Researcher: The target is a DUF488 domain-containing protein from Anaerolineae, possibly just one domain of it. The site is a largely helical surface bordered by loops and a strand. The binder is a nanobody, numbered sequentially rather than by an antibody scheme.

Target: MTDTKQHLCRVGTARIDYRGHAGQRVLNTTIKSGTGLGAVFAPTWKLVMASKQGKLSWQAYIEEYTALMRQRYADNPAAFLEALNSDELIVCCYCRDTHATTKHCHRYILVEILEKIAVHHGNGFEYIGEIHNRR

Starting nanobody: QVQLQESGGGLVQAGGSLRLSCAASGSISDALRVGWYRQAPGKLRELVAAIYSSGGTNYADSVKGRFTISRDNAKNTVYLQMNSLKAEDTAVYYCNARLMTSSGAENYWGQGTQVTVSS

Backbone model:
Amino acid sequence: MTDTKQHLCRVGTARIDYRGHAGQRVLNTTIKSGTGLGAVFAPTWKLVMASKQGKLSWQAYIEEYTALMRQRYADNPAAFLEALNSDELIVCCYCRDTHATTKHCHRYILVEILEKIAVHHGNGFEYIGEIHNRR
Amino acid sequence: QVQLQESGGGLVQAGGSLRLSCAASGSISDALRVGWYRQAPGKLRELVAAIYSSGGTNYADSVKGRFTISRDNAKNTVYLQMNSLKAEDTAVYYCNARLMTSSGAENYWGQGTQVTVSS
């Protein structure tokens, strides 16, 4: 049996101030300042404000963000595949105020979404954890 | 700090079944997801099956309908029921848990268990 050639995307998460290094594609996925490819993955202002105002449980946030990403994938699958074509992809979100728990950030939901898409396309995928700037 | 230990691998004829178990040394009920990966020689490690914190599951297309992931939170154990095994399922199978820590999400891996399917 001949193996199908597969591309491996190694995905990490980071805070918005992560600087990155050669070989990484670093995406700002925030609604406030995300541009280009990173903006494809940003939550809506409605979703961010509902979460900040305590009007949305974390489970409801997961459901709405996931639905948003499903729709954006349906509308533009090429953007998601471009991100997954990276060797190392670091998705960043603006976690202002370090008192908030990092588990309630869309960047962690995005990792699961990207994994589902990679599996669907037969691509390799590895989550490499939360990445921090070297000091 | 969670340690994961797989068991249940072995040699089986094509068409047969195996059930893999992954015992965790601590609670995995709050994991972002738990799952099984496999790696055959010369191939990339690939996701086989996962259960997400949302309650959703994900299966590789090559195993859908044949493999079932489940969990028993009281025992901190994840299972992979593998039916209708094929030679192509031969690989080392790894348990994985993705847990939130104070520094972000982290992967925890077992050491792997060999599954060999003979024709």
């Amino acid at each position: 049996m001949t193996d199908t050639k597969q591309h491996l995307c190694r995905v990490g998460t980071a805070r918005i101030d992560y600087r990155g290094h050669a070989g990484q594609r670093v995406l700002n996925t925030t609604i406030k300042s995300g541009t280009g490819l990173g903006a494809v993955f940003a939550p809506t202002w409605k979703l961010v404000m509902a979460s900040k105002q305590g009007k949305l449980s974390w489970q409801a946030y997961i459901e709405e963000y996931t639905a948003l990403m499903r729709q954006r994938y349906a509308d533009n699958p090429a953007a998601f595949l471009e991100a997954l074509n990276s060797d190392e992809l670091i998705v960043c979100c603006y976690c202002r105020d370090t008192h908030a728990t990092t588990k309630h950030c869309h960047r962690y939901i995005l990792v699961e979404i990207l994994e589902k898409i990679a599996v669907h396309h037969g691509n390799g995928f590895e989550y490499i954890g939360e990445i921090h700037n070297r000091r | 700090q969670v340690q994961l230990q797989e068991s249940g691998g072995g040699l089986v004829q094509a068409g047969g079944s195996l059930r893999l178990s992954c015992a965790a040394s601590g609670s995995i009920s709050d994991a972002l997801r738990v799952g099984w990966y496999r790696q055959a020689p010369g191939k990339l490690r690939e996701l086989v099956a996962a259960i997400y914190s949302s309650g959703g599951t994900n299966y590789a297309d090559s195993v859908k309908g044949r493999f079932t992931i489940s969990r028993d939170n009281a025992k901190n154990t994840v299972y992979l029921q593998m039916n209708s095994l094929k030679a192509e399922d031969t690989a080392v199978y790894y348990c994985n848990a993705r847990l939130m820590t104070s520094s972000g999400a982290e992967n925890y891996w077992g050491q792997g268990t060999q599954v060999t399917v003979s024709s």

How does the binder meet the site?

Modeller: Every structure and effect on binding here is a prediction, with no assay behind it. Binder R33 and R98 pair with the target's acidic E112 and E115, and framework Y37 hydrogen-bonds to E115. The binder's CDR2 lies by target K116, and its CDR3 covers target Y108 and Y127. Each trial is compared with the baseline, the best design so far.

Researcher: Binder S103, in CDR3, only grazes target E130 and H132. How would binding shift with S103→F?

Modeller: It would likely weaken. The variant has no dependable placement on the target. A large, greasy ring may be a poor match for this polar edge of the site.

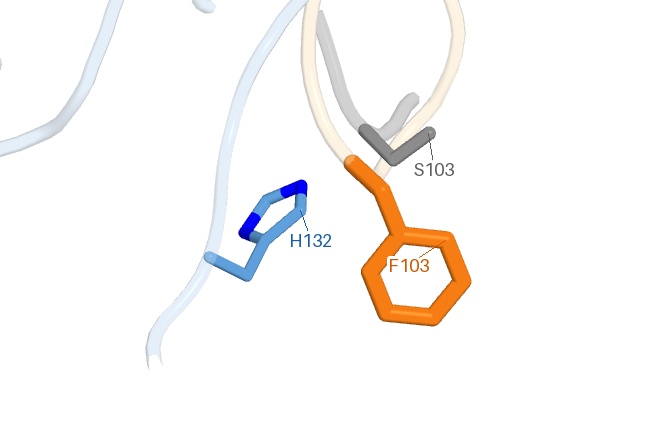
S103→F near target H132, with the old side chain in gray, the new one in orange and target residues in blue. Throughout, dashed lines are the polar contacts of just the one model drawn; only those that persist from model to model count as bonds in the text.

Researcher: Binder S54, in CDR2, brushes target Q59 and I62. Should I expect S54→G to boost binding?

Modeller: No, expect about the same, so serine stays. Glycine keeps only a faint contact with Q59, suggesting that the serine side chain contributes little.

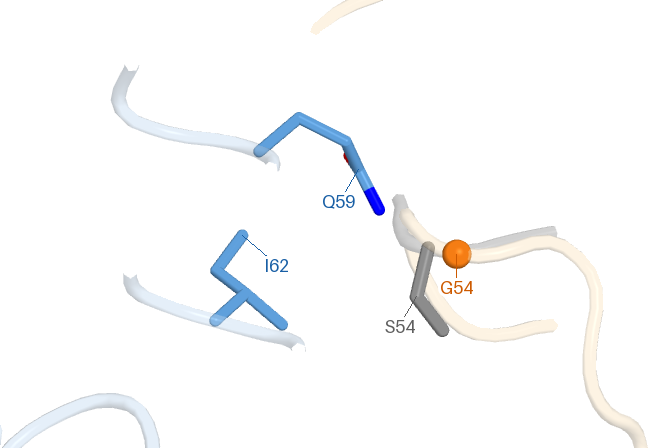
S54→G with target Q59 and I62.

Researcher: Binder A105, in CDR3, rests against target Y108 and Y127. Is A105→F deleterious?

Modeller: Yes, severely so in the prediction, and the binding pose becomes uncertain. Aromatic rings often stack well, but alanine's methyl group already reaches these tyrosines, and there is probably no room for more.

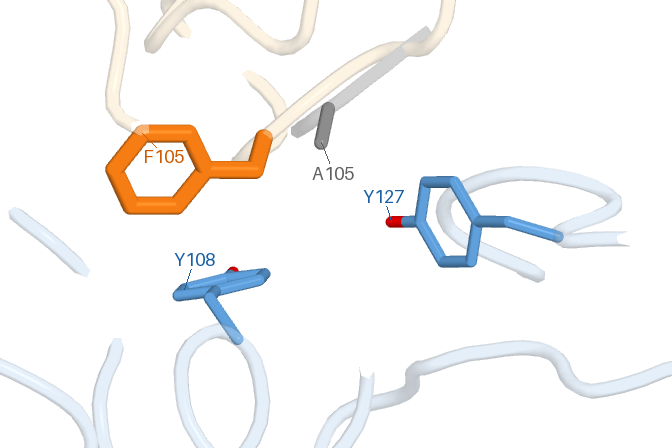
A105→F with target Y108 and Y127.

Researcher: In the binder, CDR2's Y52 lies against target E112 and K116. In CDR3, R98 forms salt bridges with E112 and E115 and leans on Y127, while M100 touches Y108. Does combining Y52→F, R98→F and M100→F enhance affinity?

Modeller: No, predicted affinity is greatly diminished, with no trustworthy pose. Phenylalanine cannot replace arginine's salt bridges, which is a plausible cause, but the three mutations cannot be judged separately.

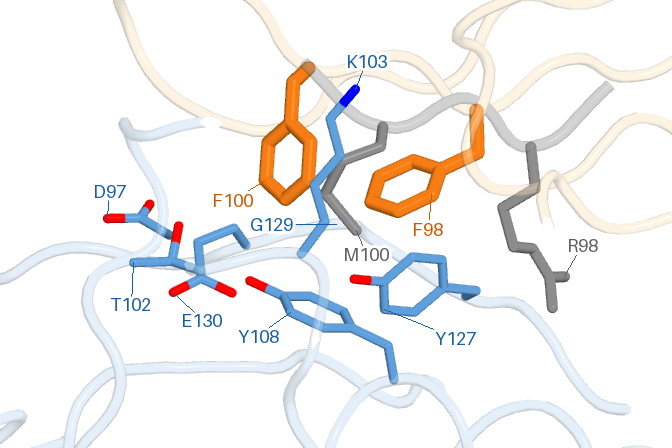
R98→F and M100→F with target D97, T102, K103, Y108, Y127, G129 and E130.

Researcher: Take binder R98 alone, with those same contacts to target E112, E115 and Y127. Is R98→K an upgrade?

Modeller: No, it is a large predicted downgrade, and the complex no longer resolves clearly. Lysine keeps the charge, so charge alone seems insufficient. Arginine's longer reach and flat, branched tip may let it engage both glutamates while lying against the tyrosine.

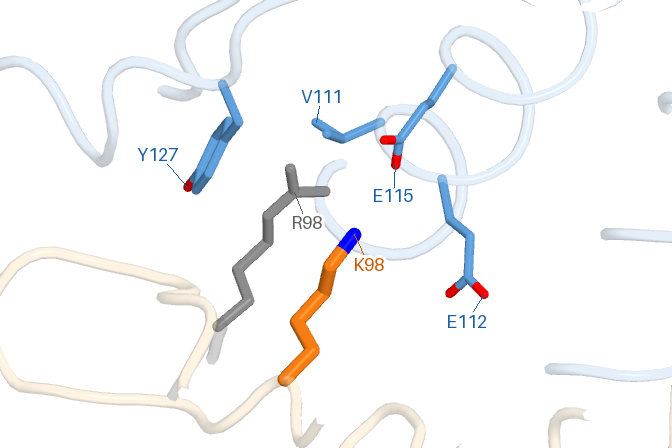
R98→K with target V111, E112, E115 and Y127.

Researcher: Back to binder S103, lightly touching target E130 and H132. Is S103→D likely to hurt the interaction?

Modeller: No, it probably stays the same, and the baseline keeps serine. Aspartate hydrogen-bonds to H132 without a clear benefit, perhaps because water competes for such peripheral bonds. Small polar residues seem to suit this spot better than phenylalanine.

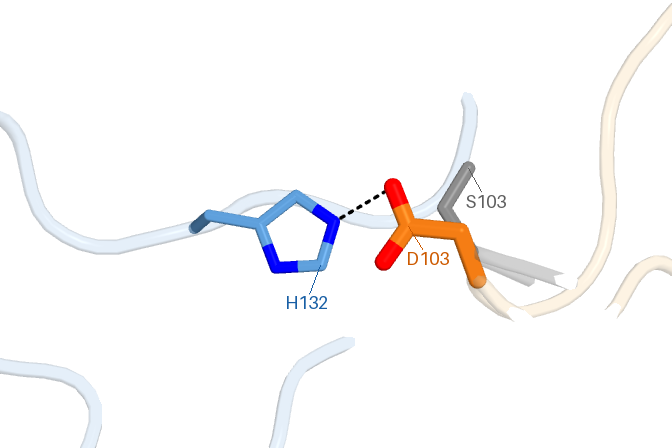
S103→D with target H132.

Researcher: Binder T101, in CDR3, has no lasting contact with the target. What would T101→A do to binding?

Modeller: It would probably not shift, and the mutation is not kept. Alanine makes no persistent contact either, so this side chain appears to matter little.

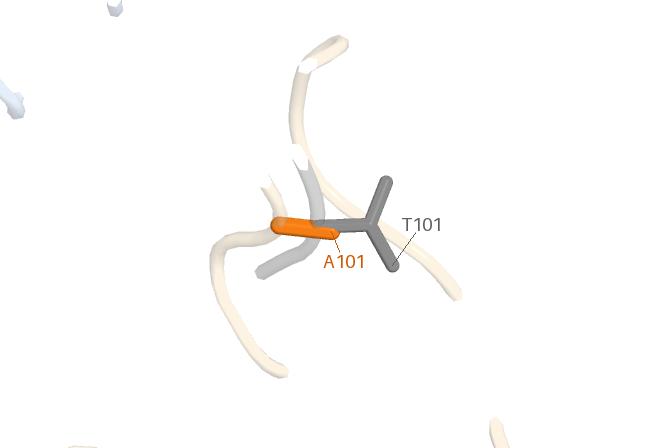
T101→A, with no target residue close enough to be drawn.

Researcher: Binder R33, in CDR1, lies against target E112 and, like R98, pairs with E112 and E115. Binder A105 touches target Y108 and Y127. Should I expect a boost from R33→E, R98→Y and A105→Q together?

Modeller: No, expect a decline, with the binder's position left in doubt. Both positive charges facing the glutamates disappear and a negative one arrives, so repulsion is plausible. The larger glutamine could also contribute.

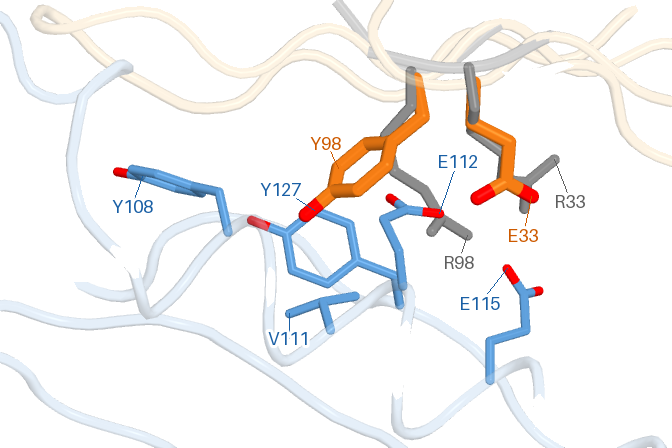
R98→Y and R33→E, overlaid on the baseline's pose, with target Y108, V111, E112, E115 and Y127.

Researcher: Binder R33 pairs with those target glutamates, CDR2's N58 touches target K116, and M100 meets target Y108. Is the set R33→Y, N58→D and M100→L deleterious?

Modeller: Yes, it is predicted to be highly deleterious, and no convincing arrangement emerges. Losing the positive charge at 33 may be responsible, although nothing here isolates it.

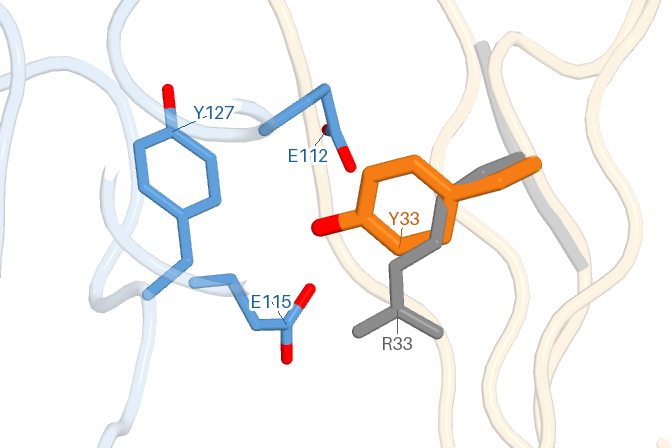
R33→Y, overlaid on the baseline's pose, with target E112, E115 and Y127.

Researcher: Binder Y52 contacts target E112 and K116, R98 holds the glutamates and Y127, and S103 skims E130 and H132. Does a variant with Y52→K, R98→L and S103→D show enhanced affinity?

Modeller: No, computed affinity falls sharply and the pose is unreliable. Since S103→D is neutral alone, suspicion falls on the others. Leucine cannot form salt bridges, and lysine at 52 would put a like charge near target K116.

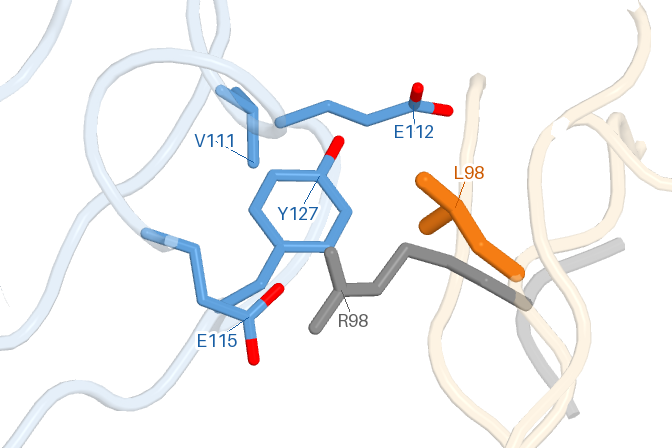
R98→L with target V111, E112, E115 and Y127.

Researcher: Binder G104, in CDR3, makes slight contact with target Y108 and E130. Is G104→A an upgrade?

Modeller: No, it is a predicted downgrade, with no settled pose. Glycine fits tight spaces and allows backbone angles that other residues resist. Either property could explain why even a methyl group is costly.

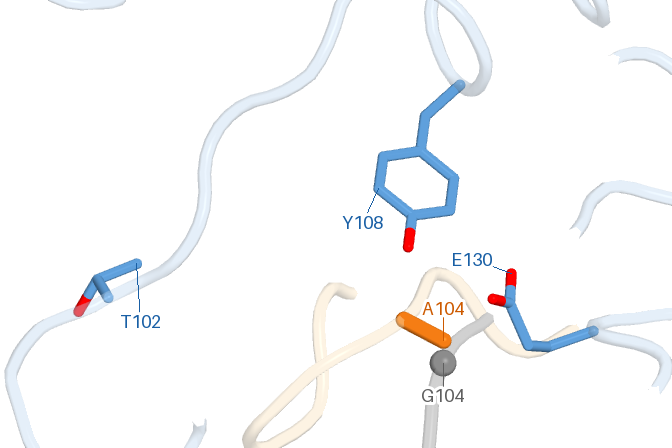
G104→A with target T102, Y108 and E130.

Researcher: Binder Y52 lies on target E112 and K116, and A105 on Y108 and Y127, while CDR3's E106 has no stable contact. Would Y52→D, A105→W and E106→F together hurt the interaction?

Modeller: Yes, they likely hurt it badly, leaving the binding mode unclear. Tryptophan may crowd position 105, as phenylalanine seems to, and aspartate at 52 would face the acidic E112. The cost of each is unknown.

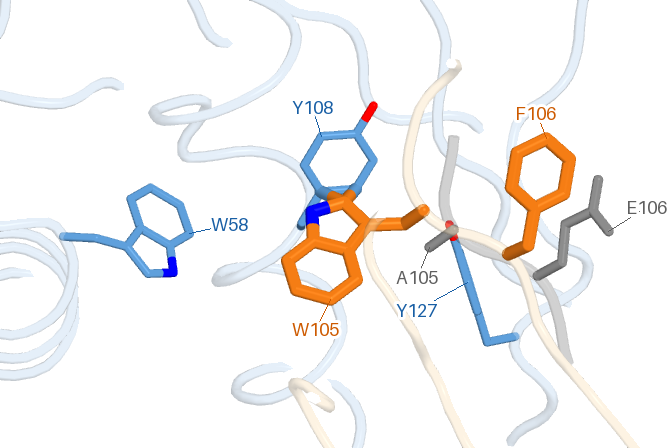
A105→W and E106→F with target W58, Y108 and Y127.

Researcher: In the binder's CDR2, S54 brushes target Q59 and I62, and T57 has no regular partner. Binder M100 touches target Y108. How would binding shift with S54→D, T57→R and M100→L?

Modeller: It would probably strengthen, and all three enter the baseline. D54 forms a salt bridge with target K116, L100 keeps the Y108 contact, and R57 has no consistent partner. Binder Y52 now rests on and hydrogen-bonds to target E115, and binder S53 meets target I62. Binder R33 stops lying against E112, and binder N58 leaves K116. The new charge pair is an appealing explanation, but credit belongs to the set. Leucine's presence in an earlier losing set evidently did not rule it out.

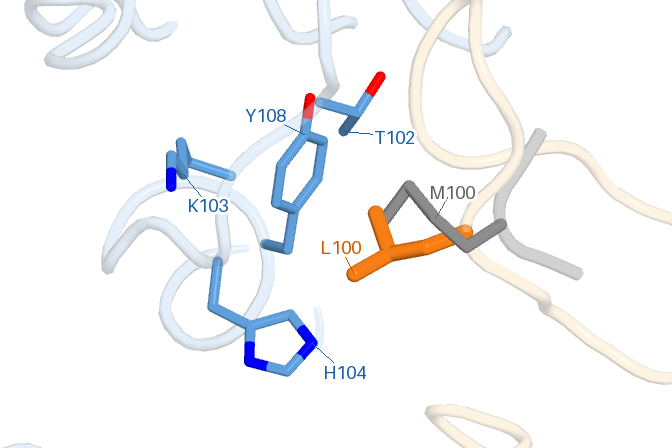
M100→L with target T102, K103, H104 and Y108.

Researcher: In this baseline, binder R33 has a salt bridge with target E115. Should I expect R33→K to boost binding?

Modeller: Yes, a large boost is likely, and K33 joins the baseline. Lysine preserves the salt bridge and also fits closely against E115. Its slimmer tip may sit more comfortably beside binder R98, though the contacts only partly explain so large a gain. The same swap is costly at 98, so it has to be judged position by position.

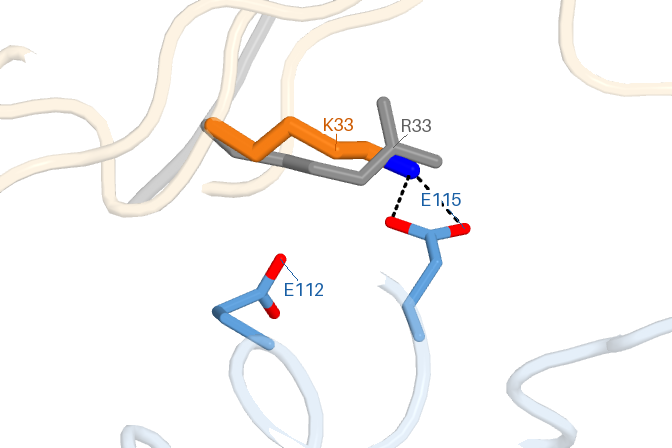
R33→K with target E112 and E115.

Researcher: Binder G104 now just grazes target Y108. Is G104→D deleterious?

Modeller: Yes, the predicted loss is large, and the binder cannot be placed with confidence. As with alanine, a side chain probably crowds or strains the loop. The negative charge near target E130 may add to the cost.

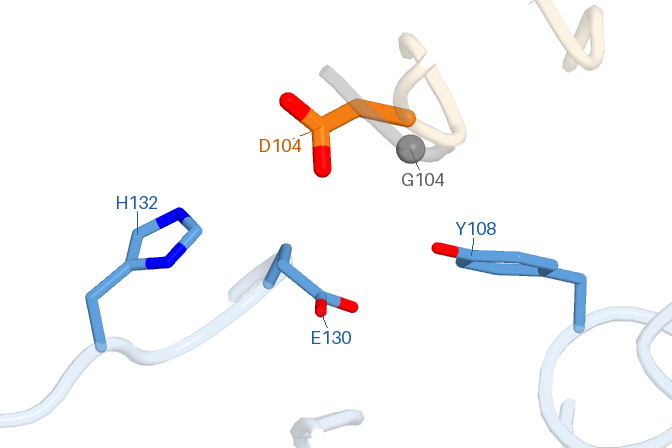
G104→D with target Y108, E130 and H132.

Researcher: Binder S53, in CDR2, has a backbone hydrogen bond with target Q59 and touches I62. Does the S53→Y variant show enhanced affinity?

Modeller: No, predicted affinity is comparable, so serine stays. Tyrosine spreads over target I62, T66, I109 and E112 and hydrogen-bonds to T66, while binder N58 bonds to the backbone of target K116. The Q59 bond is gone, which may offset these additions. A broader contact need not be a better one.

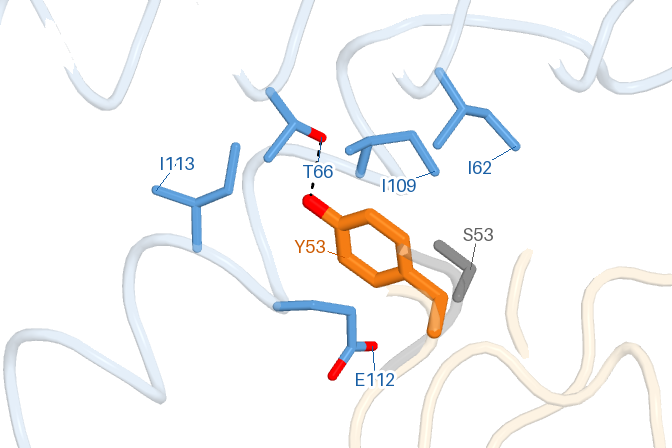
S53→Y with target I62, T66, I109, E112 and I113.

Researcher: Starting again from binder S53, with its contacts to target Q59 and I62, is S53→N an upgrade?

Modeller: No, it is predicted to be a sideways move and is not kept. Asparagine hydrogen-bonds to Q59 and still touches I62. Elsewhere, binder Y52 loses its hydrogen bond to target E115, D54 its salt bridge to K116, and N58 its contact with V119. The contacts do not explain why this costs so little, and they caution against crediting the D54 bridge alone for the earlier gain.

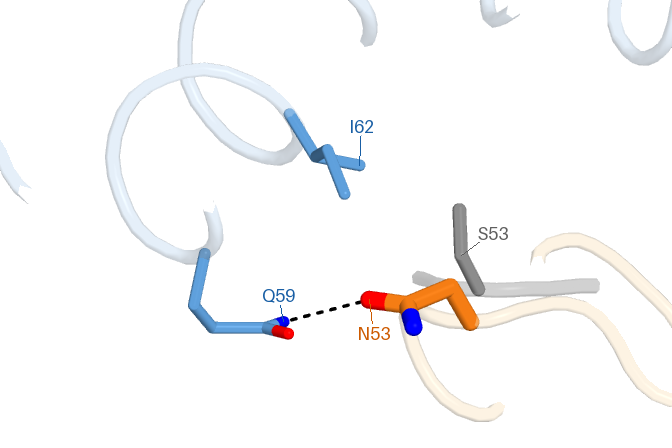
S53→N with target Q59 and I62.

Researcher: Binder N58 sits against target V119 in the baseline. Is N58→A likely to hurt the interaction?

Modeller: No, it should actually help, and it is kept. Alanine has no sustained target contact, and binder Y52 loses its hydrogen bond to target E115, so the contacts do not account for the gain. Possibly a polar amide beside a hydrophobic valine is a liability.

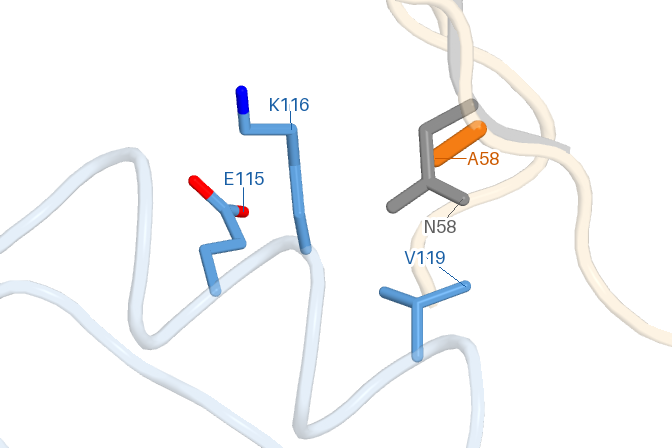
N58→A with target E115, K116 and V119.

Researcher: Which design is best overall?

Modeller: The one carrying R33→K, S54→D, T57→R, N58→A and M100→L. It is predicted to bind far better than the start, with a confidently modelled interface.

Final nanobody: QVQLQESGGGLVQAGGSLRLSCAASGSISDALKVGWYRQAPGKLRELVAAIYSDGGRAYADSVKGRFTISRDNAKNTVYLQMNSLKAEDTAVYYCNARLLTSSGAENYWGQGTQVTVSS

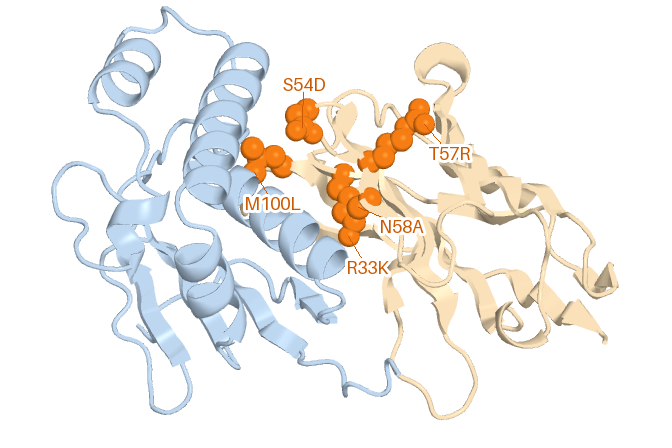
The whole final complex, with the target in pale blue, the binder in pale orange and side chains that differ from the start as orange spheres.

Researcher: What does this target want from a binder?

Modeller: The predictions favor positive charges of the right shape against target E112 and E115. Binder 98 prefers arginine, which pairs with both and lies on target Y127, while 33 prefers lysine, paired with E115. Binder L32, Y37 and Y52 surround these glutamates, although none is tested alone.

They also favor the combination of an acid at binder 54, which in the final design pairs with target R70 and K116, and leucine at 100, nestled among target W58, T102, K103, H104 and Y108. Binder S102 adds a backbone hydrogen bond to target T101.

Small residues are favored at several binder positions: glycine at 104, alanine at 105 against the target's tyrosines, and alanine at 58. Positions 53 and 101 tolerate the changes tried without gaining from them. The predictions argue against replacing R98, removing the positive charge at 33, adding any side chain at 104, or putting a bulky ring at 103 or 105.